The target is a KTSC domain-containing protein from the Rhizobium/Agrobacterium group.

Target sequence: MVASDAGENRRLELKPLKSTLIEAIAYDRDSRRLTVYFMDGHVGQFLHVPEGVVLGLELAASPGSFYVSEIRDKYERA

Starting minibinder: SIRLTLEYMSDDVVYFRITVEDEDDGEPETFDVVLYYDEDAGVYRVIYNNKINEISEDLFNRVVDIGKAVGNENVELSDDQVEVITELLNIILQ

Backbone model:
Amino acid sequence: MVASDAGENRRLELKPLKSTLIEAIAYDRDSRRLTVYFMDGHVGQFLHVPEGVVLGLELAASPGSFYVSEIRDKYERA
Amino acid sequence: SIRLTLEYMSDDVVYFRITVEDEDDGEPETFDVVLYYDEDAGVYRVIYNNKINEISEDLFNRVVDIGKAVGNENVELSDDQVEVITELLNIILQ
Repeated sequence: MVASDAGENRRLELKPLKSTLIEAIAYDRDSRRLTVYFMDGHVGQFLHVPEGVVLGLELAASPGSFYVSEIRDKYERA
Repeated sequence: SIRLTLEYMSDDVVYFRITVEDEDDGEPETFDVVLYYDEDAGVYRVIYNNKINEISEDLFNRVVDIGKAVGNENVELSDDQVEVITELLNIILQ
């Protein structure tokens, strides 16, 4: 029997985006950490990202443009 | 007419779909709109179409209250609710 605490499972779902810059993202609501997987294979991690900004990125008409204007230089890198 | 659907709500964010029916051609226009509190800046924000705008606390609260009243059903808004959503639309469409 694997003893795991009290029914809490942390699941980070990889969410693909329609973008020539960003392949996918993963967001951890508890730590407010956003991981961005770029098309060139680089990985970026951003701290203290509000859930609203992440949802805005997912809904953006141009996720790459949204990332450049609202995320890249606004949030601390891990 | 204006119809509103609450698509997603958490402690941190609210996502609405707003449907506006234009009498000219009969095809409804939809807007996917995200509202949240930016605690680092101490302001309320709305996101639409790659833009983030600041909104007042009062407008934020009134929009959220409408979303809670409507829920996940695509409900035609009352006159008072339309006034609130129109103010929001004016901000996001400028």

All structures and outcomes here are computed by a prediction model, so real binding could differ.

## Round 1: A41R, I47F

The binder swaps A41R and I47F together come out ahead of the starting design in the prediction. I47, on the fourth strand, rests against target G56 and F66, and F47 keeps those contacts while also reaching L59 and A60. Glycine and alanine leave room on a helix surface that a ring can plausibly fill. In a nearby loop, A41 has no lasting contact, whereas R41 hydrogen-bonds to the backbone of target K74. Either swap could be responsible, and both go into the current lead.

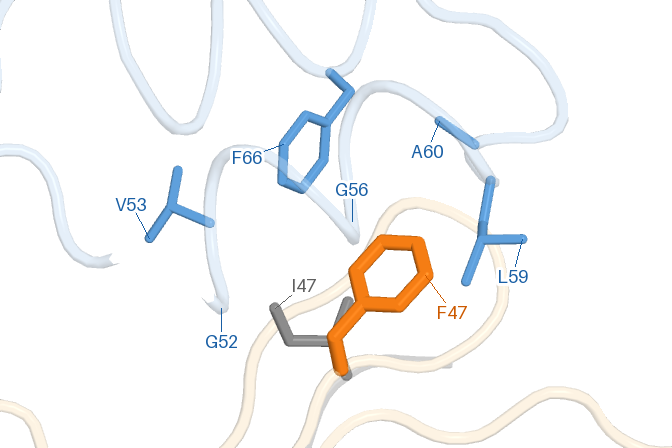
Binder swap I47F beside target G52, V53, G56, L59, A60 and F66, with the old side chain gray, the new one orange and target residues blue. In every panel, a dashed line is a polar contact in that particular model; the text counts only contacts that most of the models share.

## Round 2: Y15F, F47L, N50L

With Y15F, F47L and N50L, the design scores far below the current lead. On the second strand, F15 lies against target L55 and L59 just as Y15 does. L47, however, gives up target L59 and A60. Loop residue N50 hydrogen-bonds to the backbone of target A61 and S62, which a leucine side chain cannot do, and L50 leans on target F66 instead. The losses at 47 and 50 are the likelier causes.

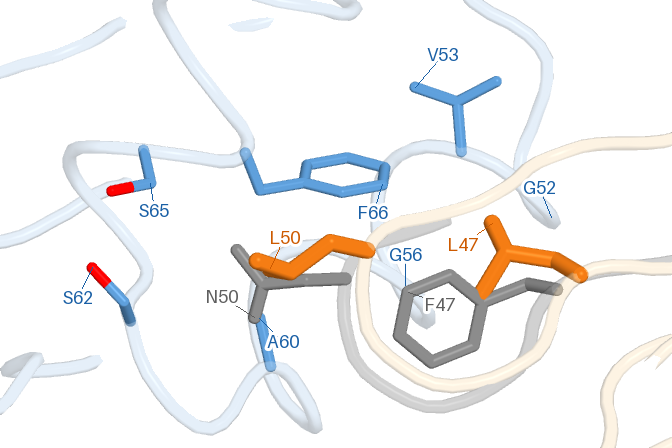
Binder swaps N50L and F47L, with target G52, V53, G56, A60, S62, S65 and F66.

## Round 3: E39F, F47L

Pairing E39F with F47L is expected to reduce affinity sharply. Loop residue E39 forms a salt bridge with target R32, while the uncharged F39 only grazes it. L47 again retreats to target G56 and F66. Although binder N50 is unchanged, it shifts toward F66, losing its hydrogen bond to A61 and its snug fit against S62. One swap may therefore disturb contacts beyond its own position.

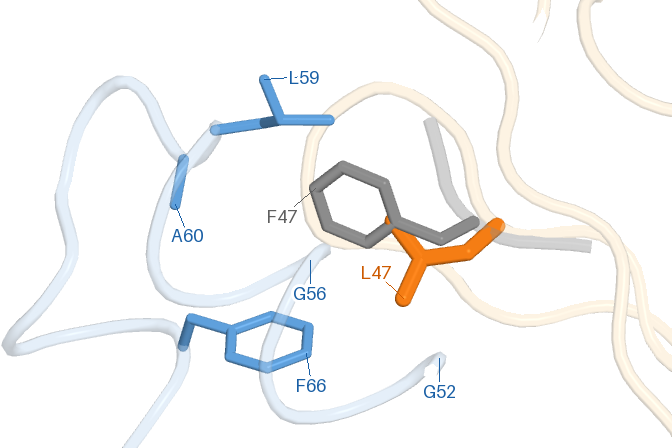
Binder swap F47L among target G52, G56, L59, A60 and F66.

## Round 4: D12Q, F47W, I52V

The combination D12Q, F47W and I52V comes out far behind in the prediction. Loop residue D12 pairs with target R29 but sits near the like-charged E51. Q12 simply rests on E51, and binder D11 inherits both the salt bridge and the repulsion. W47 touches the same residues as F47, and V52, on the fifth strand, keeps target F66 and E70. Binder N50 loosens against S62. These modest changes don't explain so large a drop.

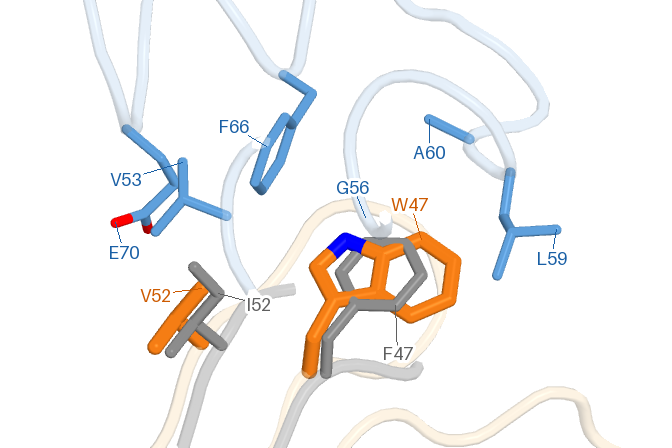
Binder swaps F47W and I52V near target V53, G56, L59, A60, F66 and E70.

## Round 5: Y8Q, N50A

Y8Q plus N50A scores well below the current lead. The model cannot place this variant reliably, so only the old contacts are informative. Y8, on the first strand, hydrogen-bonds to target E51, and N50 to the backbone of target A61 and S62. Glutamine has a shorter reach than tyrosine, and alanine has no polar side chain, so two separate anchors may be weakened at once.

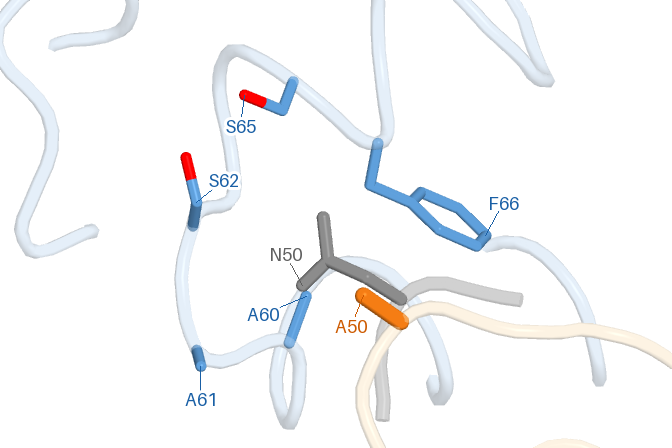
Binder swap N50A, shown with target A60, A61, S62, S65 and F66.

## Round 6: Y15F, V34L, Y36Q

A large loss of affinity is expected from Y15F, V34L and Y36Q, and the binder's position is again uncertain. In the current lead, Y15 covers target L55 and L59, while on the third strand V34 meets G52 and L55, and Y36 lies over P50, G52 and V53. Glutamine would remove a broad ring from this largely nonpolar patch, and leucine might crowd it, but the effects cannot be separated.

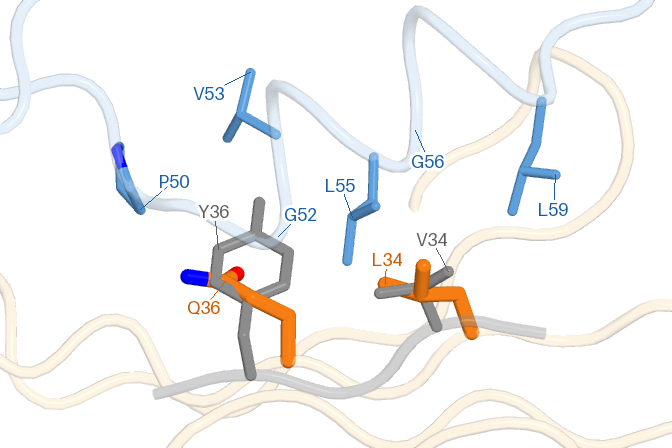
Binder swaps V34L and Y36Q facing target P50, G52, V53, L55, G56 and L59.

## Round 7: D38W, F47L

D38W with F47L falls far behind the current lead in the prediction. D38, on the third strand, only brushes target P50, whereas W38 settles against P50 and Y75. Meanwhile, L47 loses target L59 and A60, binder R41 loses its bond to K74, and binder N50 slips from A61 toward F66 as in round 3. Every F47L variant so far does badly, which casts suspicion on that swap, though it never appears alone.

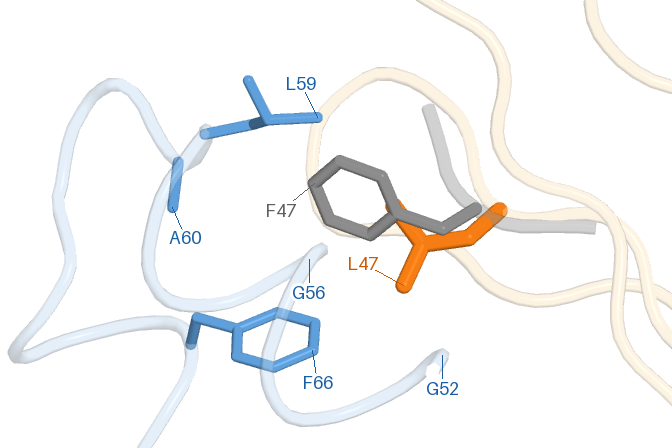
Binder swap F47L against target G52, G56, L59, A60 and F66.

## Round 8: R41Y, N49F, G67A

Together, R41Y, N49F and G67A are expected to enhance affinity. Y41 trades arginine's hydrogen bond for a ring resting against target K74, whose long side chain offers nonpolar surface. Loop residue N49 hardly reaches target A61, but F49 sits against it and forms a backbone-to-backbone hydrogen bond with it. Position 67, in the binder's first helix, has no persistent target contact either way, though alanine generally stabilizes a helix better than glycine. All three swaps join the current lead, with the credit unresolved.

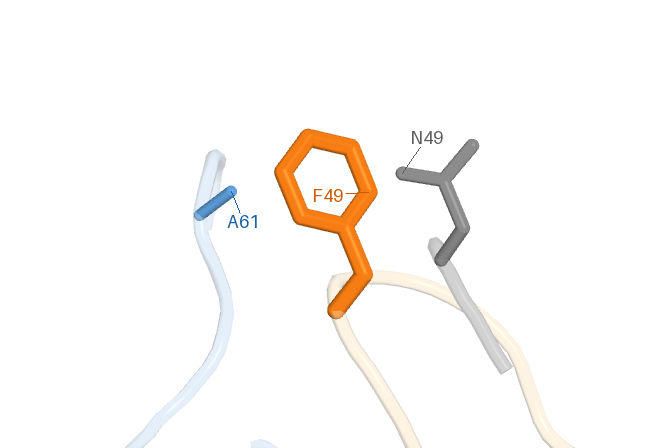
Binder swap N49F next to target A61.

## Round 9: E29Q, Y41R, K68D

The set E29Q, Y41R and K68D scores level with the current lead, which stays in place. Binder positions 29 and 68, on a strand and a helix, stay clear of the target. R41 restores the hydrogen bond to the K74 backbone in place of tyrosine's contact, and binder E39 fits less closely against target R32. Tyrosine at 41 thus seems unnecessary for the gain in round 8.

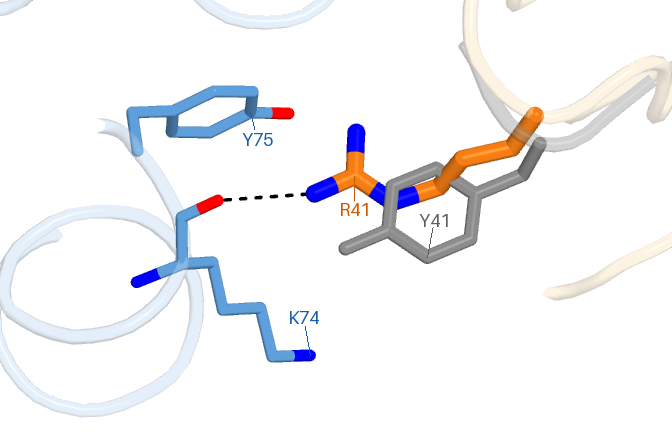
Binder swap Y41R with target K74 and Y75.

## Round 10: F49D, D65A

F49D and D65A leave the expected affinity essentially unchanged, and neither is kept. D49 loses the ring's contact with target A61 but retains the backbone hydrogen bond, which needs no particular side chain. Binder helix position 65 has no regular contact before or after. The ring at 49 looks dispensable.

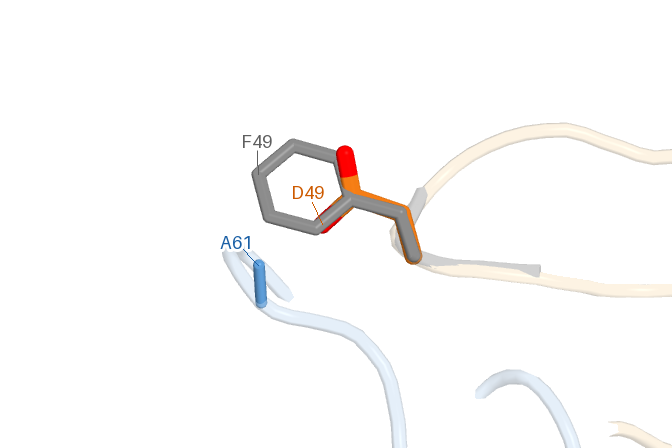
Binder swap F49D beside target A61.

## Round 11: E7L, D32N

With E7L and D32N, the prediction is about a tie, so the current lead stands. Both are binder strand positions that make no sustained contact with the target in either form. Binder N50 picks up a hydrogen bond to target S65, with no evident benefit.

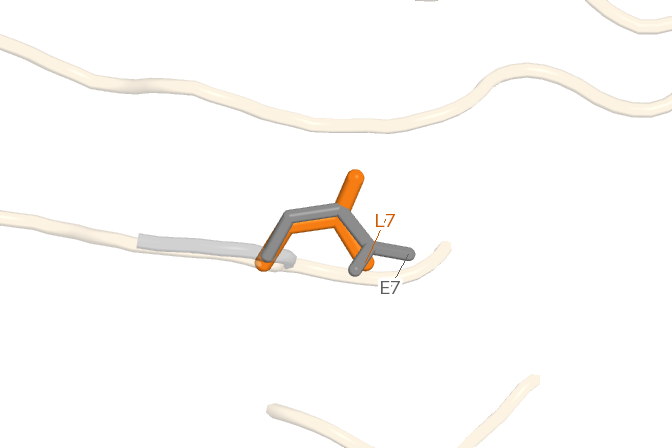
Binder swap E7L, with no target residue near enough to draw.

## Round 12: D12H, F47H

The D12H and F47H variant scores far below the current lead, and no dependable binding arrangement emerges. Histidine at 12 lacks the negative charge that pairs with target R29. At 47, it brings a polar ring to the nonpolar patch of target G56, L59, A60 and F66, where burying its nitrogens could be costly. Either swap might drive the loss.

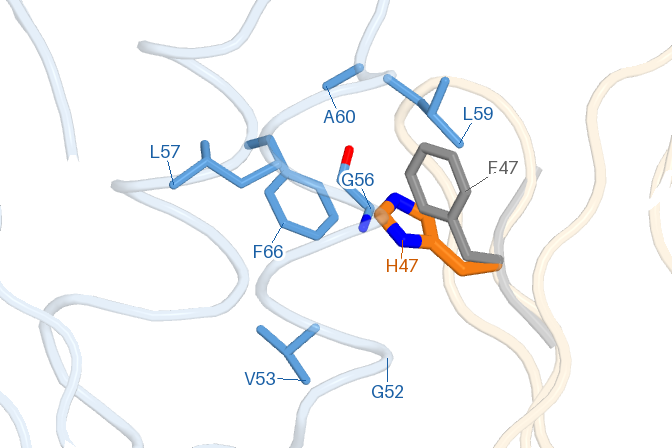
Binder swap F47H, with the variant laid onto the current lead's pose, among target G52, V53, G56, L57, L59, A60 and F66.

## Round 13: F47A, F49N, N72P

F47A, F49N and N72P come out roughly even with the current lead and are not adopted. A47 only skims target G56, and N49 loses the backbone bond to A61, keeping faint contacts with A60, A61 and F66. Binder loop position 72 stays off the interface.

Other contacts rearrange: binder N50 meets target S65 and gains a backbone hydrogen bond with S69, binder I52 reaches V53, and binder E39 loosens against R32. The new contacts may compensate, but they don't clearly explain why alanine is tolerated at 47 when the leucine variants, built on an earlier lead, fare so poorly. F47 is evidently not required in every setting.

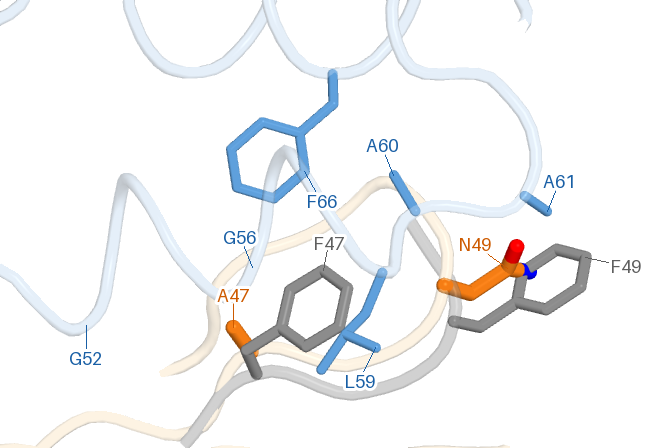
Binder swaps F47A and F49N near target G52, G56, L59, A60, A61 and F66.

## Round 14: D25L, Y41R

No real change in affinity is expected from D25L and Y41R, so the current lead remains. Binder loop position 25 does not engage the target. As in round 9, R41 bonds to the backbone of target K74 instead of resting against that residue, and binder E39 eases off R32. Arginine and tyrosine again look interchangeable.

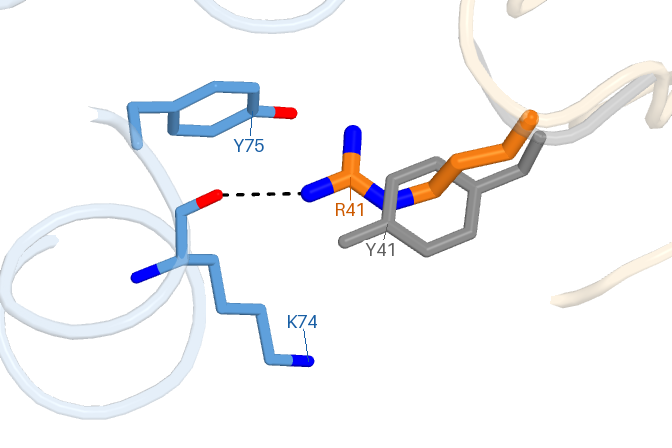
Binder swap Y41R alongside target K74 and Y75.

## Round 15: D32N, F49D

Combining D32N with F49D scores about the same as the current lead, and nothing carries forward. Binder position 32 is still out of contact. D49 preserves the backbone hydrogen bond to target A61 without the ring's contact, matching round 10.

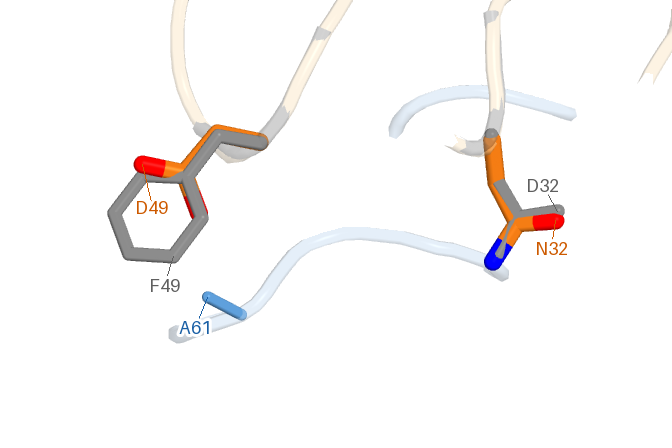
Binder swaps F49D and D32N, with target A61.

## Round 16: V46A, F49D

V46A with F49D comes out neither ahead nor behind in the prediction and is set aside. D49 once more holds target A61 through the backbone alone. Position 46 adjoins F47 on the fourth strand but has no stable target contact as valine or alanine, consistent with neighbouring strand side chains pointing to opposite faces.

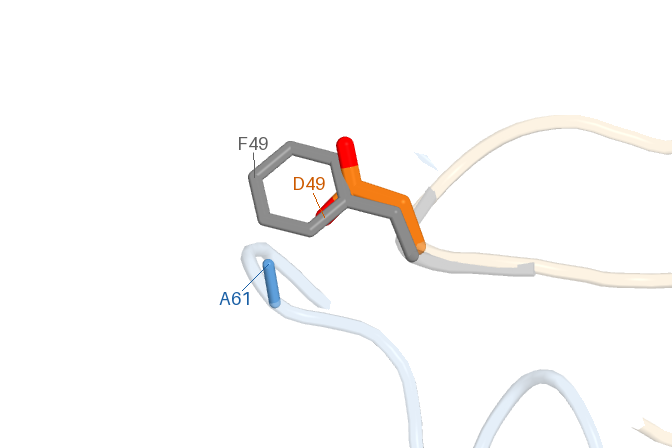
Binder swap F49D close to target A61.

## Round 17: E39H, I52Y

E39H and I52Y are expected to reduce affinity substantially. H39 loses both the salt bridge and the close contact with target R32. I52 sits against target F66 and E70, whereas Y52 keeps F66, leaves E70, and reaches V53, hydrogen-bonding to the backbone of target G52 and V53. The new bonds don't rescue the design, perhaps because tyrosine is too bulky here or because the R32 contact is missed.

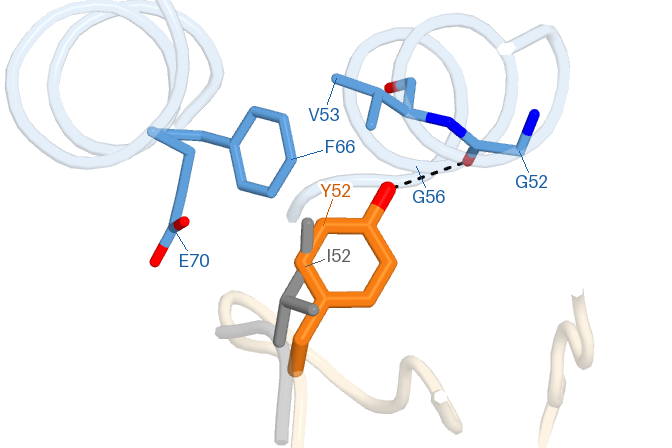
Binder swap I52Y among target G52, V53, G56, F66 and E70.

## Round 18: D11Y, E39M

The pair D11Y and E39M scores on a par with the current lead and does not replace it. Loop residue D11 has only a glancing contact with target R29, and Y11 has none that lasts. M39 cannot form a salt bridge but still lies along target R32. Binder Y8 gains a hydrogen bond to R29 and contacts with E51 and L55, while binder Y15 loses L55. The salt bridge at 39 appears replaceable, at least with this rearrangement.

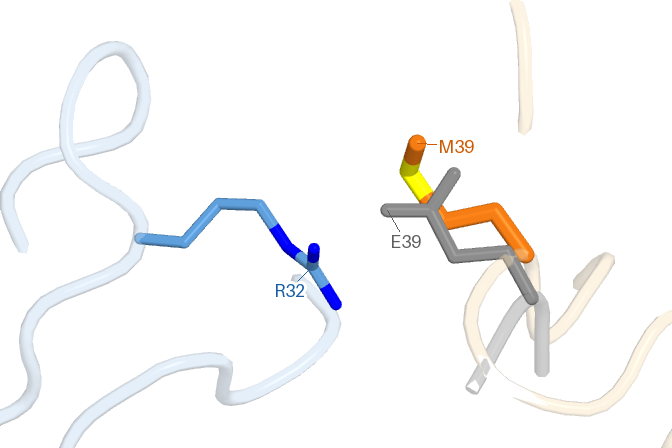
Binder swap E39M beside target R32.

## What the predictions favor

The best design overall comes from round 8. It scores above the start, has a confidently predicted interface, and differs by A41Y, I47F, N49F and G67A.

Final minibinder: SIRLTLEYMSDDVVYFRITVEDEDDGEPETFDVVLYYDEDYGVYRVFYFNKINEISEDLFNRVVDIAKAVGNENVELSDDQVEVITELLNIILQ

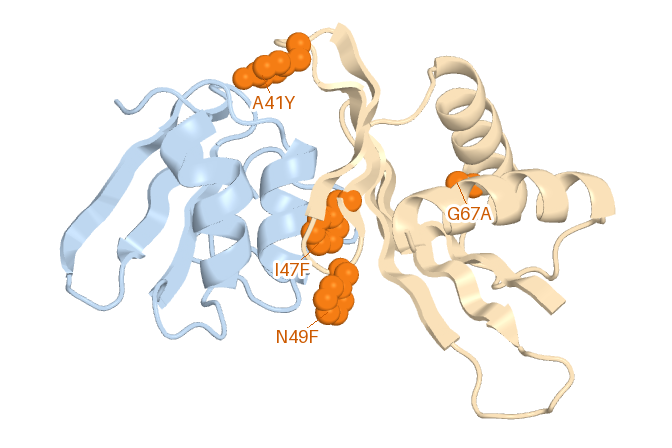
The whole final complex, with the target pale blue, the binder pale orange and side chains that differ from the start as orange spheres.

The predictions favor a nonpolar sheet face laid over the target's helices. Binder Y15, V34 and Y36 cover the stretch from target P50 to L59, F47 spans G56, L59, A60 and F66, and I52 meets F66 and E70. Phenylalanine is the best-supported choice at 47: variants with leucine, tryptophan or histidine fall far behind, although one with alanine holds level. Isoleucine is the safest choice at 52.

Around that core, the predictions favor polar anchors: binder Y8 and S10 bonding to target E51, D12 pairing with R29, and N50 bonding to the backbone of A61 and S62. Acidic binder residues 39 and 40 pair with target R32. Methionine is tolerated at 39, but both variants with a ring there do poorly. Position 41 accepts tyrosine or arginine against target K74, and 49 accepts phenylalanine, aspartate or asparagine.

Since the swaps all come in groups, these preferences are inferences. The predictions argue against replacing D12 or N50, stripping the ring from Y36, or adding new contacts at the expense of established ones.